Client: How does a nanobody grip a helical surface where greasy side chains lie among charged ones? My target is an ECF subfamily RNA polymerase sigma-70 factor from a Clostridiales bacterium, possibly just one domain of it.

The target sequence is MFQAEIRRIEKLLYRIAWSYMGSNADVEDAVQDALIKAWEKRESLRDLKQFRPWMSRILTNQCKDLLRKRKKWNFCPLEEAAAQEANAPEPDAPVLEAVSKLKPELSLLITLHYVDGYSIQDLANTLGIPESTVKTRMRSARKQIGKALLVELEEEAE

The starting nanobody is DVQLVESGGGLVQPGGSLRLSCAASGRTSSTYGMGWFRQAPGKEREFVVAISRSGRTIDAVSLEGRFTISRDNAKNTVYLQINSLRPEDTAVYYCASSESMFIFVLGTPEFFDYWGQGTLVTVSS

This is the structural model for those sequences.
Amino acid sequence: MFQAEIRRIEKLLYRIAWSYMGSNADVEDAVQDALIKAWEKRESLRDLKQFRPWMSRILTNQCKDLLRKRKKWNFCPLEEAAAQEANAPEPDAPVLEAVSKLKPELSLLITLHYVDGYSIQDLANTLGIPESTVKTRMRSARKQIGKALLVELEEEAE
Amino acid sequence: DVQLVESGGGLVQPGGSLRLSCAASGRTSSTYGMGWFRQAPGKEREFVVAISRSGRTIDAVSLEGRFTISRDNAKNTVYLQINSLRPEDTAVYYCASSESMFIFVLGTPEFFDYWGQGTLVTVSS
């Protein structure tokens, strides 16, 4: 039961962790740690209809905790920068580059909606946030992408 | 499909060491996790250790770190180093692989999709 649900949403878990972590190794660490925590707490989930938002929240909190620990420890930027550059996807188009610069929660919504085909209602139900919040974040994300693209067009015209 | 072939089993004395190998072939590009289970006579199959594609390892706490997994991606092979062997380590050791990116870290057999036929390790008393 738990196993079948996790298998169905592995792509979602990857998308969530990627939006925060930015490398495959960090994504694996975050998702695997979150799964262990979820397994330990699985008895607290009483309604399987809430599995997706429940699991999404556990993973999001795990990612945020990992990022806070990195900031607290003042890890050497040189080593992390080199690893990120080696594993970072290369943006192929100006739109993809603009999306990559968004805050994680905005980048995730854009990716799930436009790449993976999630509706606004799907996003709300899956991430456990109100539809009004999804709409506001989508609007903000599109506005920021539009600004980034407009600046690039002006530079090329000169 | 993925085919898994174990080797390296045999008879050893208590306190000895063994290194088991598991070679994978077929559609190995979709293999994310590989690991080892064991089954002693009259017991259920027990998780030993697993390793992710990136090299992160997960082991059964009860085995006290005596089992070490490593992975050679160029050869599509994983290894199980067993140290300080005890008579209770006598079992058939099975290699397993998972097409799931993450869930195999929970260490139960249903999270693994392909299995080898096993190699027998006997620790004499």

Consultant: It has to cover nonpolar surface while leaving nearby charges with partners or access to water. Every structure and outcome here is computed, with each predicted complex judged at its interface, and nothing is measured. Numbering runs sequentially along each chain, without an antibody scheme.

Client: The first round mutates the binder's CDR3 loop with F102D, I103F and L106G. What happens?

Consultant: Predicted affinity is far lower than for the starting design, and no reliable pose emerges. Originally, Phe102 lies against the target's Glu10, Tyr14, Val27, Glu28 and Val31, Ile103 against Ile6, and Leu106 against Phe2, Leu35 and Trp39. Putting an acid among acids and deleting a leucine side chain could both hurt, but the effects cannot be separated.

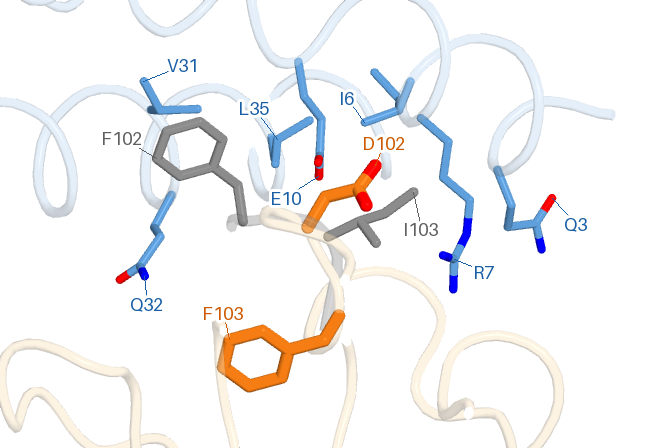
F102D and I103F are laid onto the earlier pose near target Ile6, Glu10 and Val31, with old side chains gray, new ones orange and target residues blue. Here and below, any dashes link polar atoms that lie close in one sampled model; a bond that most other predictions lack is treated as absent in the text.

Client: What about I103R alone?

Consultant: It comes out behind in the prediction. Binder Ile103 rests on the target's Ile6, whereas the arginine variant has no dependable pose. In this background, a positive charge may be a poor substitute for nonpolar contact so near the target's Arg7.

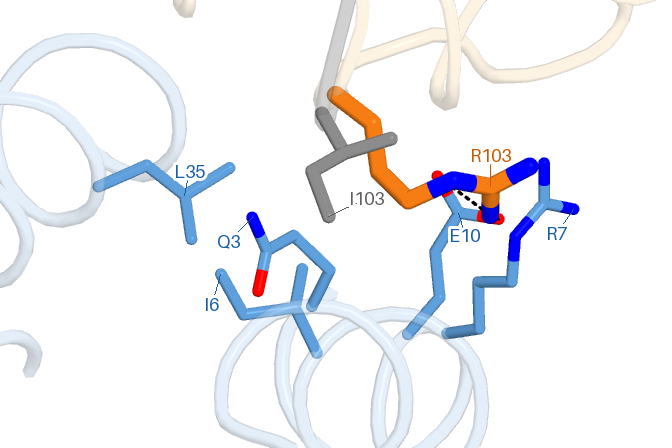
I103R is shown with target Ile6, Arg7 and Glu10.

Client: And S52D and R56S in CDR2, with L106P in CDR3?

Consultant: Predicted affinity is much lower, and the pose is uncertain. Binder Ser52 starts with a hydrogen bond to the target's Glu28, while Arg56 bonds to Gln32 and the Asp29 backbone and forms a salt bridge with Asp33. CDR2 becomes more negative opposite an acidic patch, and proline may distort CDR3, so either could contribute.

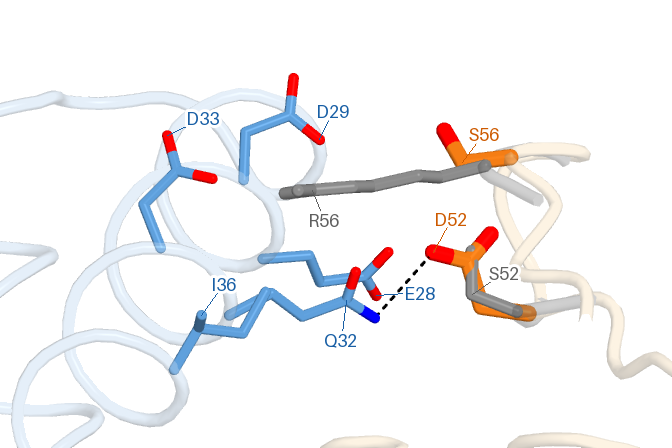
S52D and R56S appear beside target Glu28, Asp29, Gln32 and Asp33.

Client: How does S52N fare?

Consultant: Predicted affinity is essentially unchanged, so the starting design remains the running best. Asparagine hydrogen-bonds to the target's Gln32 in place of Glu28, and binder Arg56 stops packing against Gln32. It looks like an even trade between polar partners.

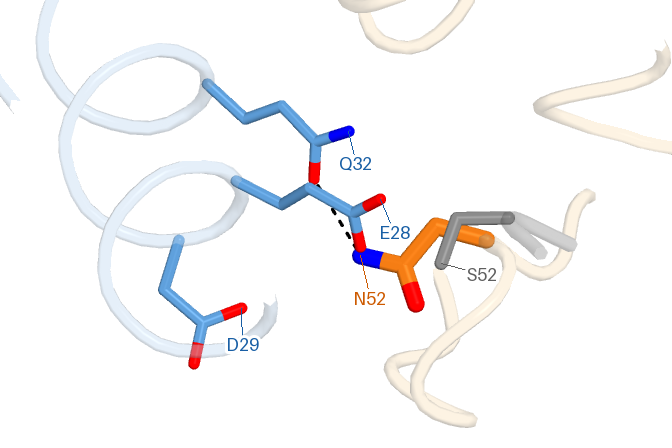
S52N is drawn with target Glu28, Asp29 and Gln32.

Client: Suppose I58N in CDR2 is paired with I103R.

Consultant: The pair falls far behind in the prediction and cannot be placed with confidence. Binder Ile58 has no stable target contact to lose, and Ile103 again gives up its nonpolar side chain beside the target's Ile6. The contacts don't explain why the drop exceeds that of I103R alone.

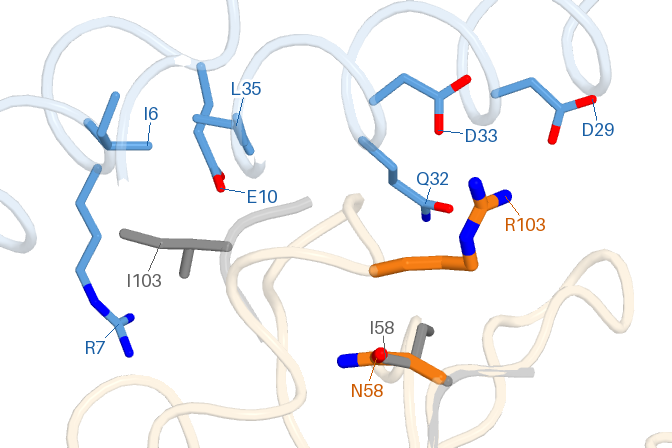
I58N and I103R are overlaid on the earlier pose, with target Ile6, Arg7, Glu10 and Gln32.

Client: What does T108Q in CDR3 do?

Consultant: Predicted affinity is higher, and this becomes the running best. Threonine only grazes the target's Gln3, but the longer glutamine lies against Trp39. Binder Phe111 also gains contact with Trp39, and Glu110 adds a backbone hydrogen bond to Gln3. Covering that large aromatic ring more fully probably helps.

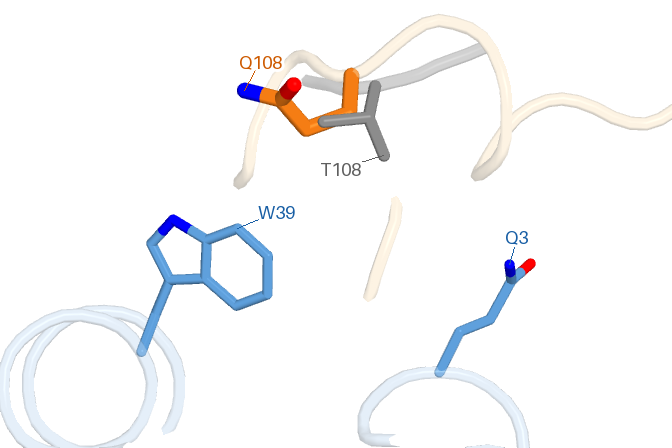
T108Q is shown near target Gln3 and Trp39.

Client: On that background, how about S98D and F111V, both in CDR3?

Consultant: They come out behind the running best in the prediction. Binder Ser98 hardly reaches the target's Arg7, and aspartate makes a salt bridge with it. However, Val111 loses the phenylalanine's contact with Trp39 while keeping Gln3 and Arg7. Elsewhere, binder Ser52, Met101 and Leu106 let go of Glu28, Glu10 and Ile36, respectively. The new bridge apparently cannot pay for those losses.

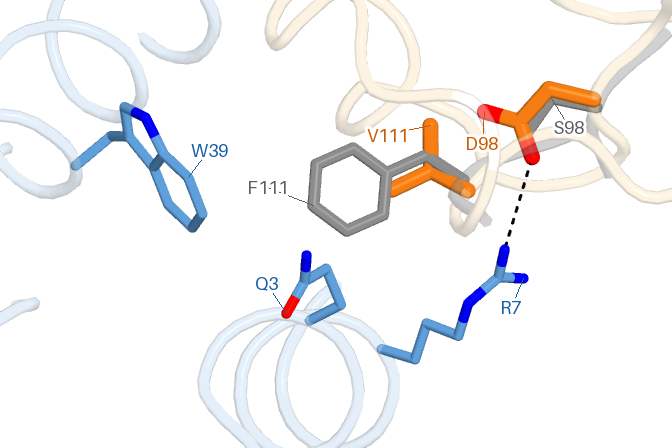
S98D and F111V appear with target Gln3, Arg7 and Trp39.

Client: What follows from M101W and L106Y in the same loop?

Consultant: Predicted affinity is far lower. Binder Met101 packs against the target's Glu10 and hydrogen-bonds to it through the backbone, whereas tryptophan lies on Tyr14, Val27 and Glu28. Leu106 touches target Phe2, Leu35, Ile36 and Trp39, but tyrosine finds no lasting partner. Other binder contacts with Gln3 and Gln32 also go. The bulkier side chains may shift the loop, though neither is tested alone.

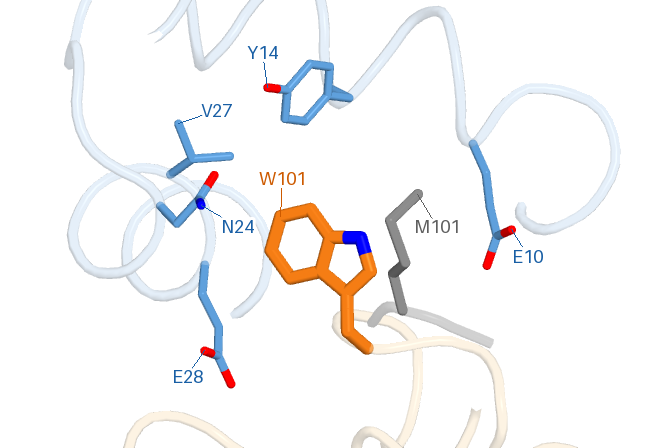
M101W is drawn among target Glu10, Tyr14, Val27 and Glu28.

Client: And F102I by itself?

Consultant: That lands far behind in the prediction. In the running best, binder Phe102 touches the target's Glu10, Glu28, Val31 and Leu35. Isoleucine keeps Val31 and Leu35 and adds Ile6, but loses both glutamates. Being hydrophobic seems insufficient here, perhaps because a flat ring spans the space between the helices better.

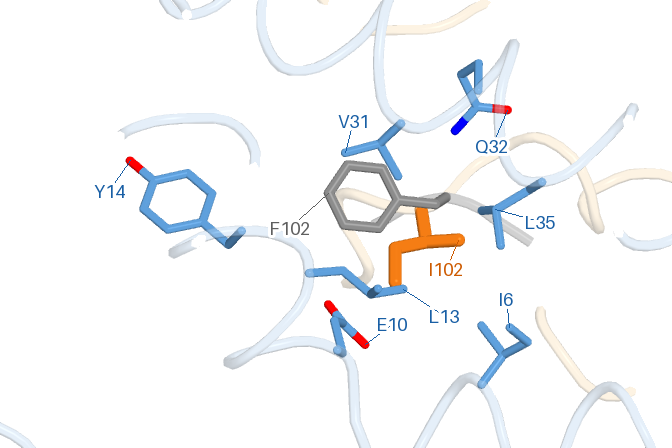
F102I is shown with target Ile6, Glu10, Val31 and Leu35.

Client: What about V105I in CDR3?

Consultant: The prediction puts it level with the running best, so valine stays. Both side chains rest against the target's Gln32, and the extra carbon finds no new partner.

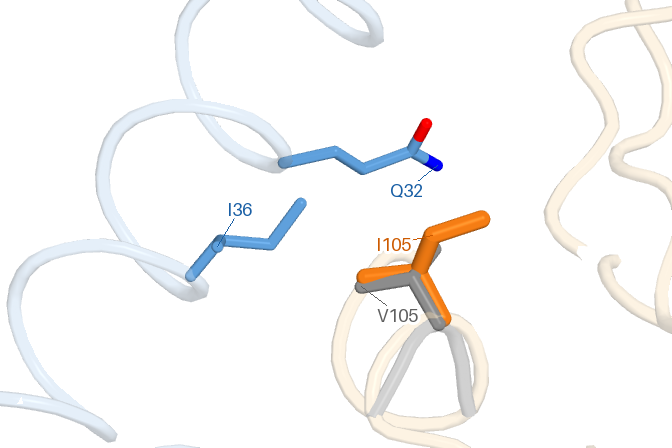
V105I appears beside target Gln32 and Ile36.

Client: How do F102L, E110I and F111K fare together?

Consultant: Predicted affinity is much lower, with no trustworthy pose. The binder loses its ring at 102 and also Phe111, which covers the target's Gln3 and Trp39. Lysine could be repelled by the target's Arg7, and replacing Glu110 might disturb its backbone bond to Gln3. The blame cannot be divided.

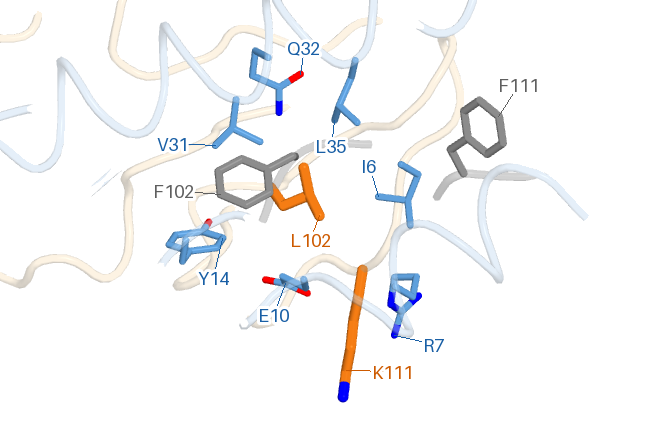
F102L and F111K are drawn with target Arg7, Glu10, Val31 and Leu35.

Client: And S98L, S100H and F102W, all in CDR3?

Consultant: This set trails far behind in the prediction, and its placement is unresolved. Binder Ser98 and Ser100 sit by the target's Arg7, with Ser100 hydrogen-bonding to Glu10, and Phe102 fits between the helices. Every replacement is larger, so crowding is plausible.

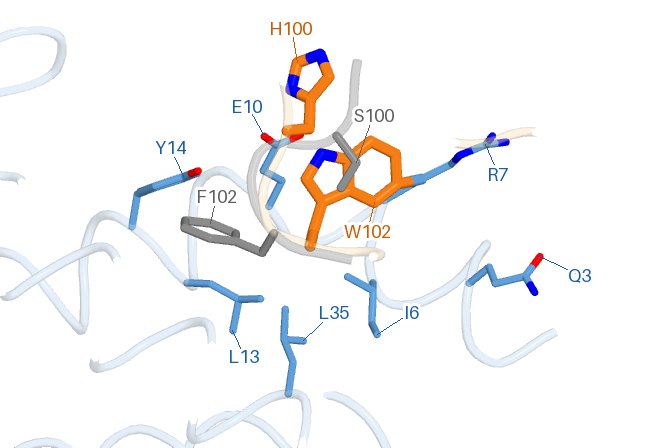
S100H and F102W are shown near target Arg7, Glu10 and Tyr14.

Client: What does E110A do alone?

Consultant: Predicted affinity is far lower, and no convincing pose forms. Binder Glu110 bonds to the target's Gln3 through the backbone, which alanine could also do, so the contacts don't explain this. The acid might support the loop's shape or complement the target's nearby Arg7.

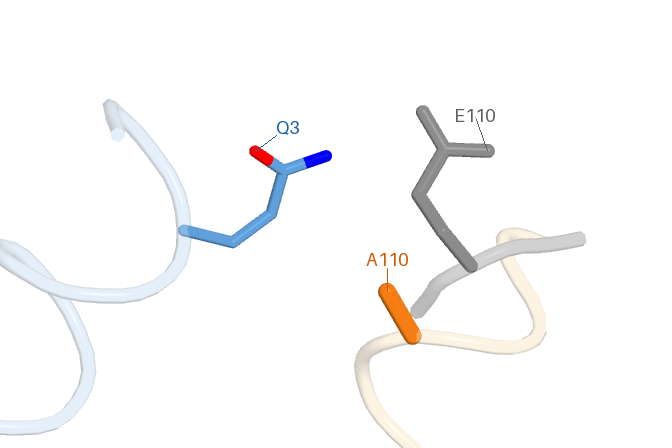
E110A appears with target Gln3.

Client: And F102L alone?

Consultant: It comes out far behind in the prediction, without a reliable pose. Like isoleucine, leucine is nonpolar but lacks the ring that reaches from the target's Glu10 to Glu28 and over Val31 and Leu35. That strengthens the inference that shape matters at binder position 102.

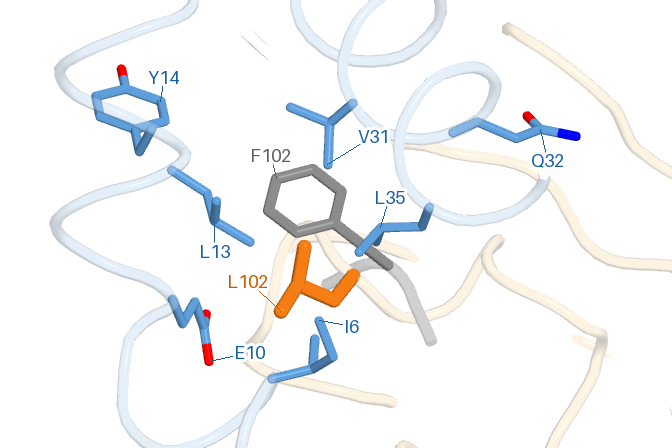
F102L is drawn among target Glu10, Tyr14, Val31 and Leu35.

Client: What about S52E and R53P in CDR2, with F102Y?

Consultant: Predicted affinity is much lower, and the pose is in doubt. Glutamate puts a like charge where binder Ser52 bonds to the target's Glu28. Arg53 has no persistent contact, but proline could reshape its loop, and tyrosine adds a hydroxyl to a partly nonpolar site. This doesn't show whether tyrosine alone would be tolerated.

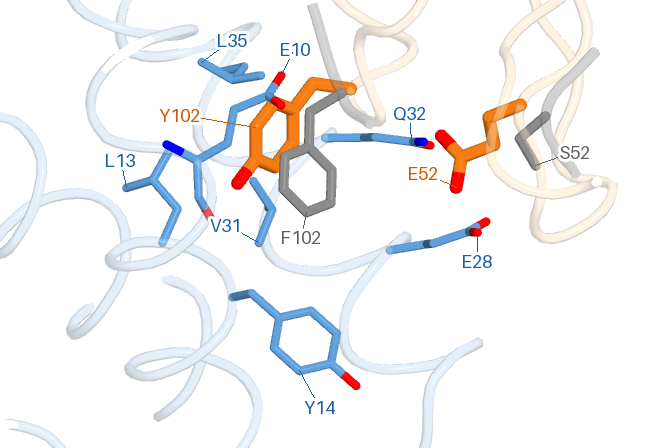
S52E and F102Y are laid onto the earlier pose by target Glu10, Glu28 and Val31.

Client: How does I58N fare with V105A?

Consultant: The pair comes out ahead in the prediction and is carried forward as the running best. Binder position 58 has no steady target contact before or after, and Ala105 rests on the target's Gln32 just as valine does. The contacts leave the gain unexplained, and neither mutation can claim it alone.

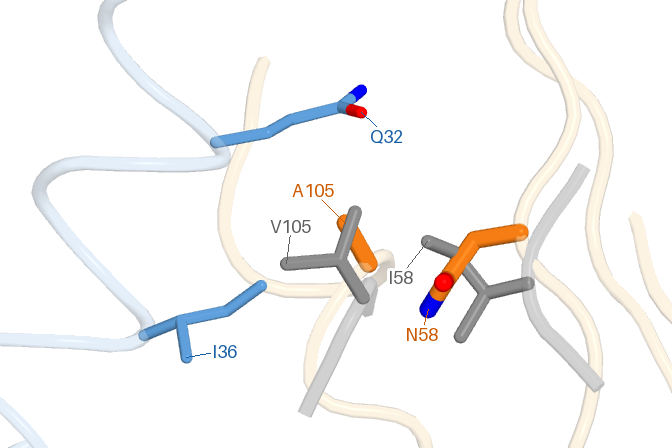
I58N and V105A are shown with target Gln32 and Ile36.

Client: Building on that, what about R56L, S100G and E110D?

Consultant: Predicted affinity is higher, and all three join the running best. Binder Arg56 touches the target's Ala25 and forms a salt bridge with Asp29, whereas leucine lies along Glu28, Asp29 and Gln32, whose carbon stems can accept nonpolar contact. Gly100 gives up serine's hydrogen bond to target Glu10, but binder Ile103 gains a backbone bond to it. Asp110 keeps the negative charge and makes a backbone bond to Gln3, which Glu110 only brushes in the preceding design. The loops may settle more closely, though the credit belongs to the set.

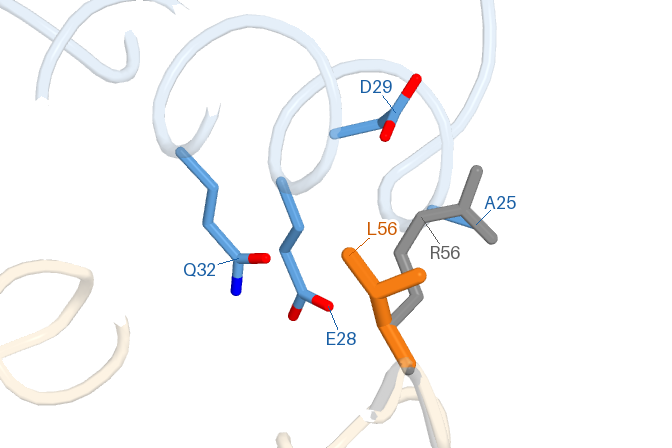
R56L appears beside target Ala25, Glu28, Asp29 and Gln32.

Client: And S54R and L56R in CDR2, with I103R?

Consultant: Predicted affinity is about the same, so the running best stands. Binder Arg54 replaces serine's hydrogen bond to the target's Glu28 with salt bridges to Glu28 and Asp29. Arg56 bridges to Asp29 and Asp33. Arg103 bridges to Glu10, but loses isoleucine's contact with Gln3 and Ile6 and approaches the positive Arg7. The new attractions may be offset by that repulsion, lost packing and the cost of taking charges out of water.

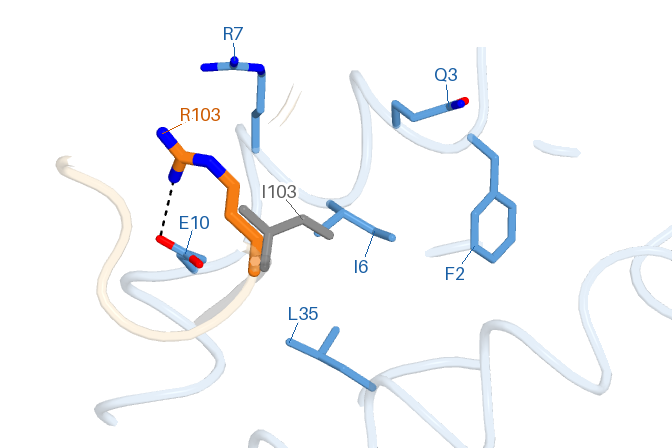
I103R is drawn with target Gln3, Ile6, Arg7 and Glu10.

Client: Which design is best overall?

Consultant: The one carrying R56L, I58N, S100G, V105A, T108Q and E110D. Its predicted affinity is far higher than the starting design's, and its interface is modelled with confidence.

Its sequence is DVQLVESGGGLVQPGGSLRLSCAASGRTSSTYGMGWFRQAPGKEREFVVAISRSGLTNDAVSLEGRFTISRDNAKNTVYLQINSLRPEDTAVYYCASSEGMFIFALGQPDFFDYWGQGTLVTVSS

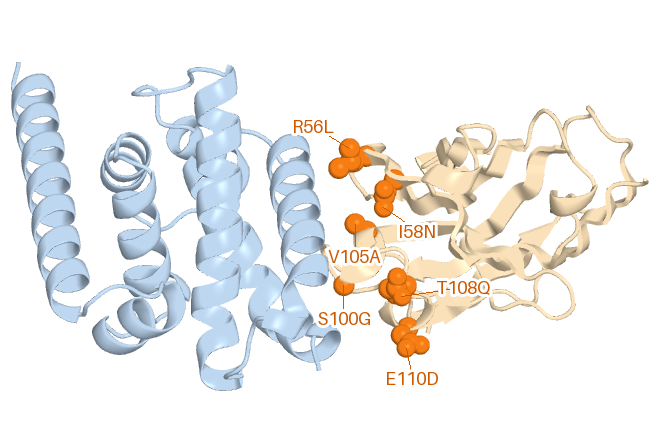
The whole final complex shows the target in pale blue and the binder in pale orange, with side chains that differ from the start as orange spheres.

Client: So what does this target want from a binder?

Consultant: The predictions favor a largely nonpolar CDR3 across its helices. Binder Phe102 is central, touching the target's Glu10, Tyr14, Val27, Glu28 and Val31, with Met101 beside it and Ile103 against Ile6. Leu106, Gln108 and Phe111 cover the target's Trp39, where glutamine's reach is favored over threonine's. Small residues suffice at binder positions 100 and 105.

Polar contacts frame that core. The binder backbone bonds to the target's Gln3, Arg7 and Glu10, binder Asp113 pairs with Arg7, and the better designs keep an acid at 110. In CDR2, Ser52 and Ser54 bond to the target's Glu28, with Leu56 packing alongside.

The predictions argue against aliphatic replacements for Phe102 and alanine at 110. Less certainly, since these come in combinations, they disfavor acids at 52 and replacing Leu106 or Phe111. Arginine at 103 at best breaks even alongside other mutations, and added salt bridges bring no predicted gain in the variants that also give up packing.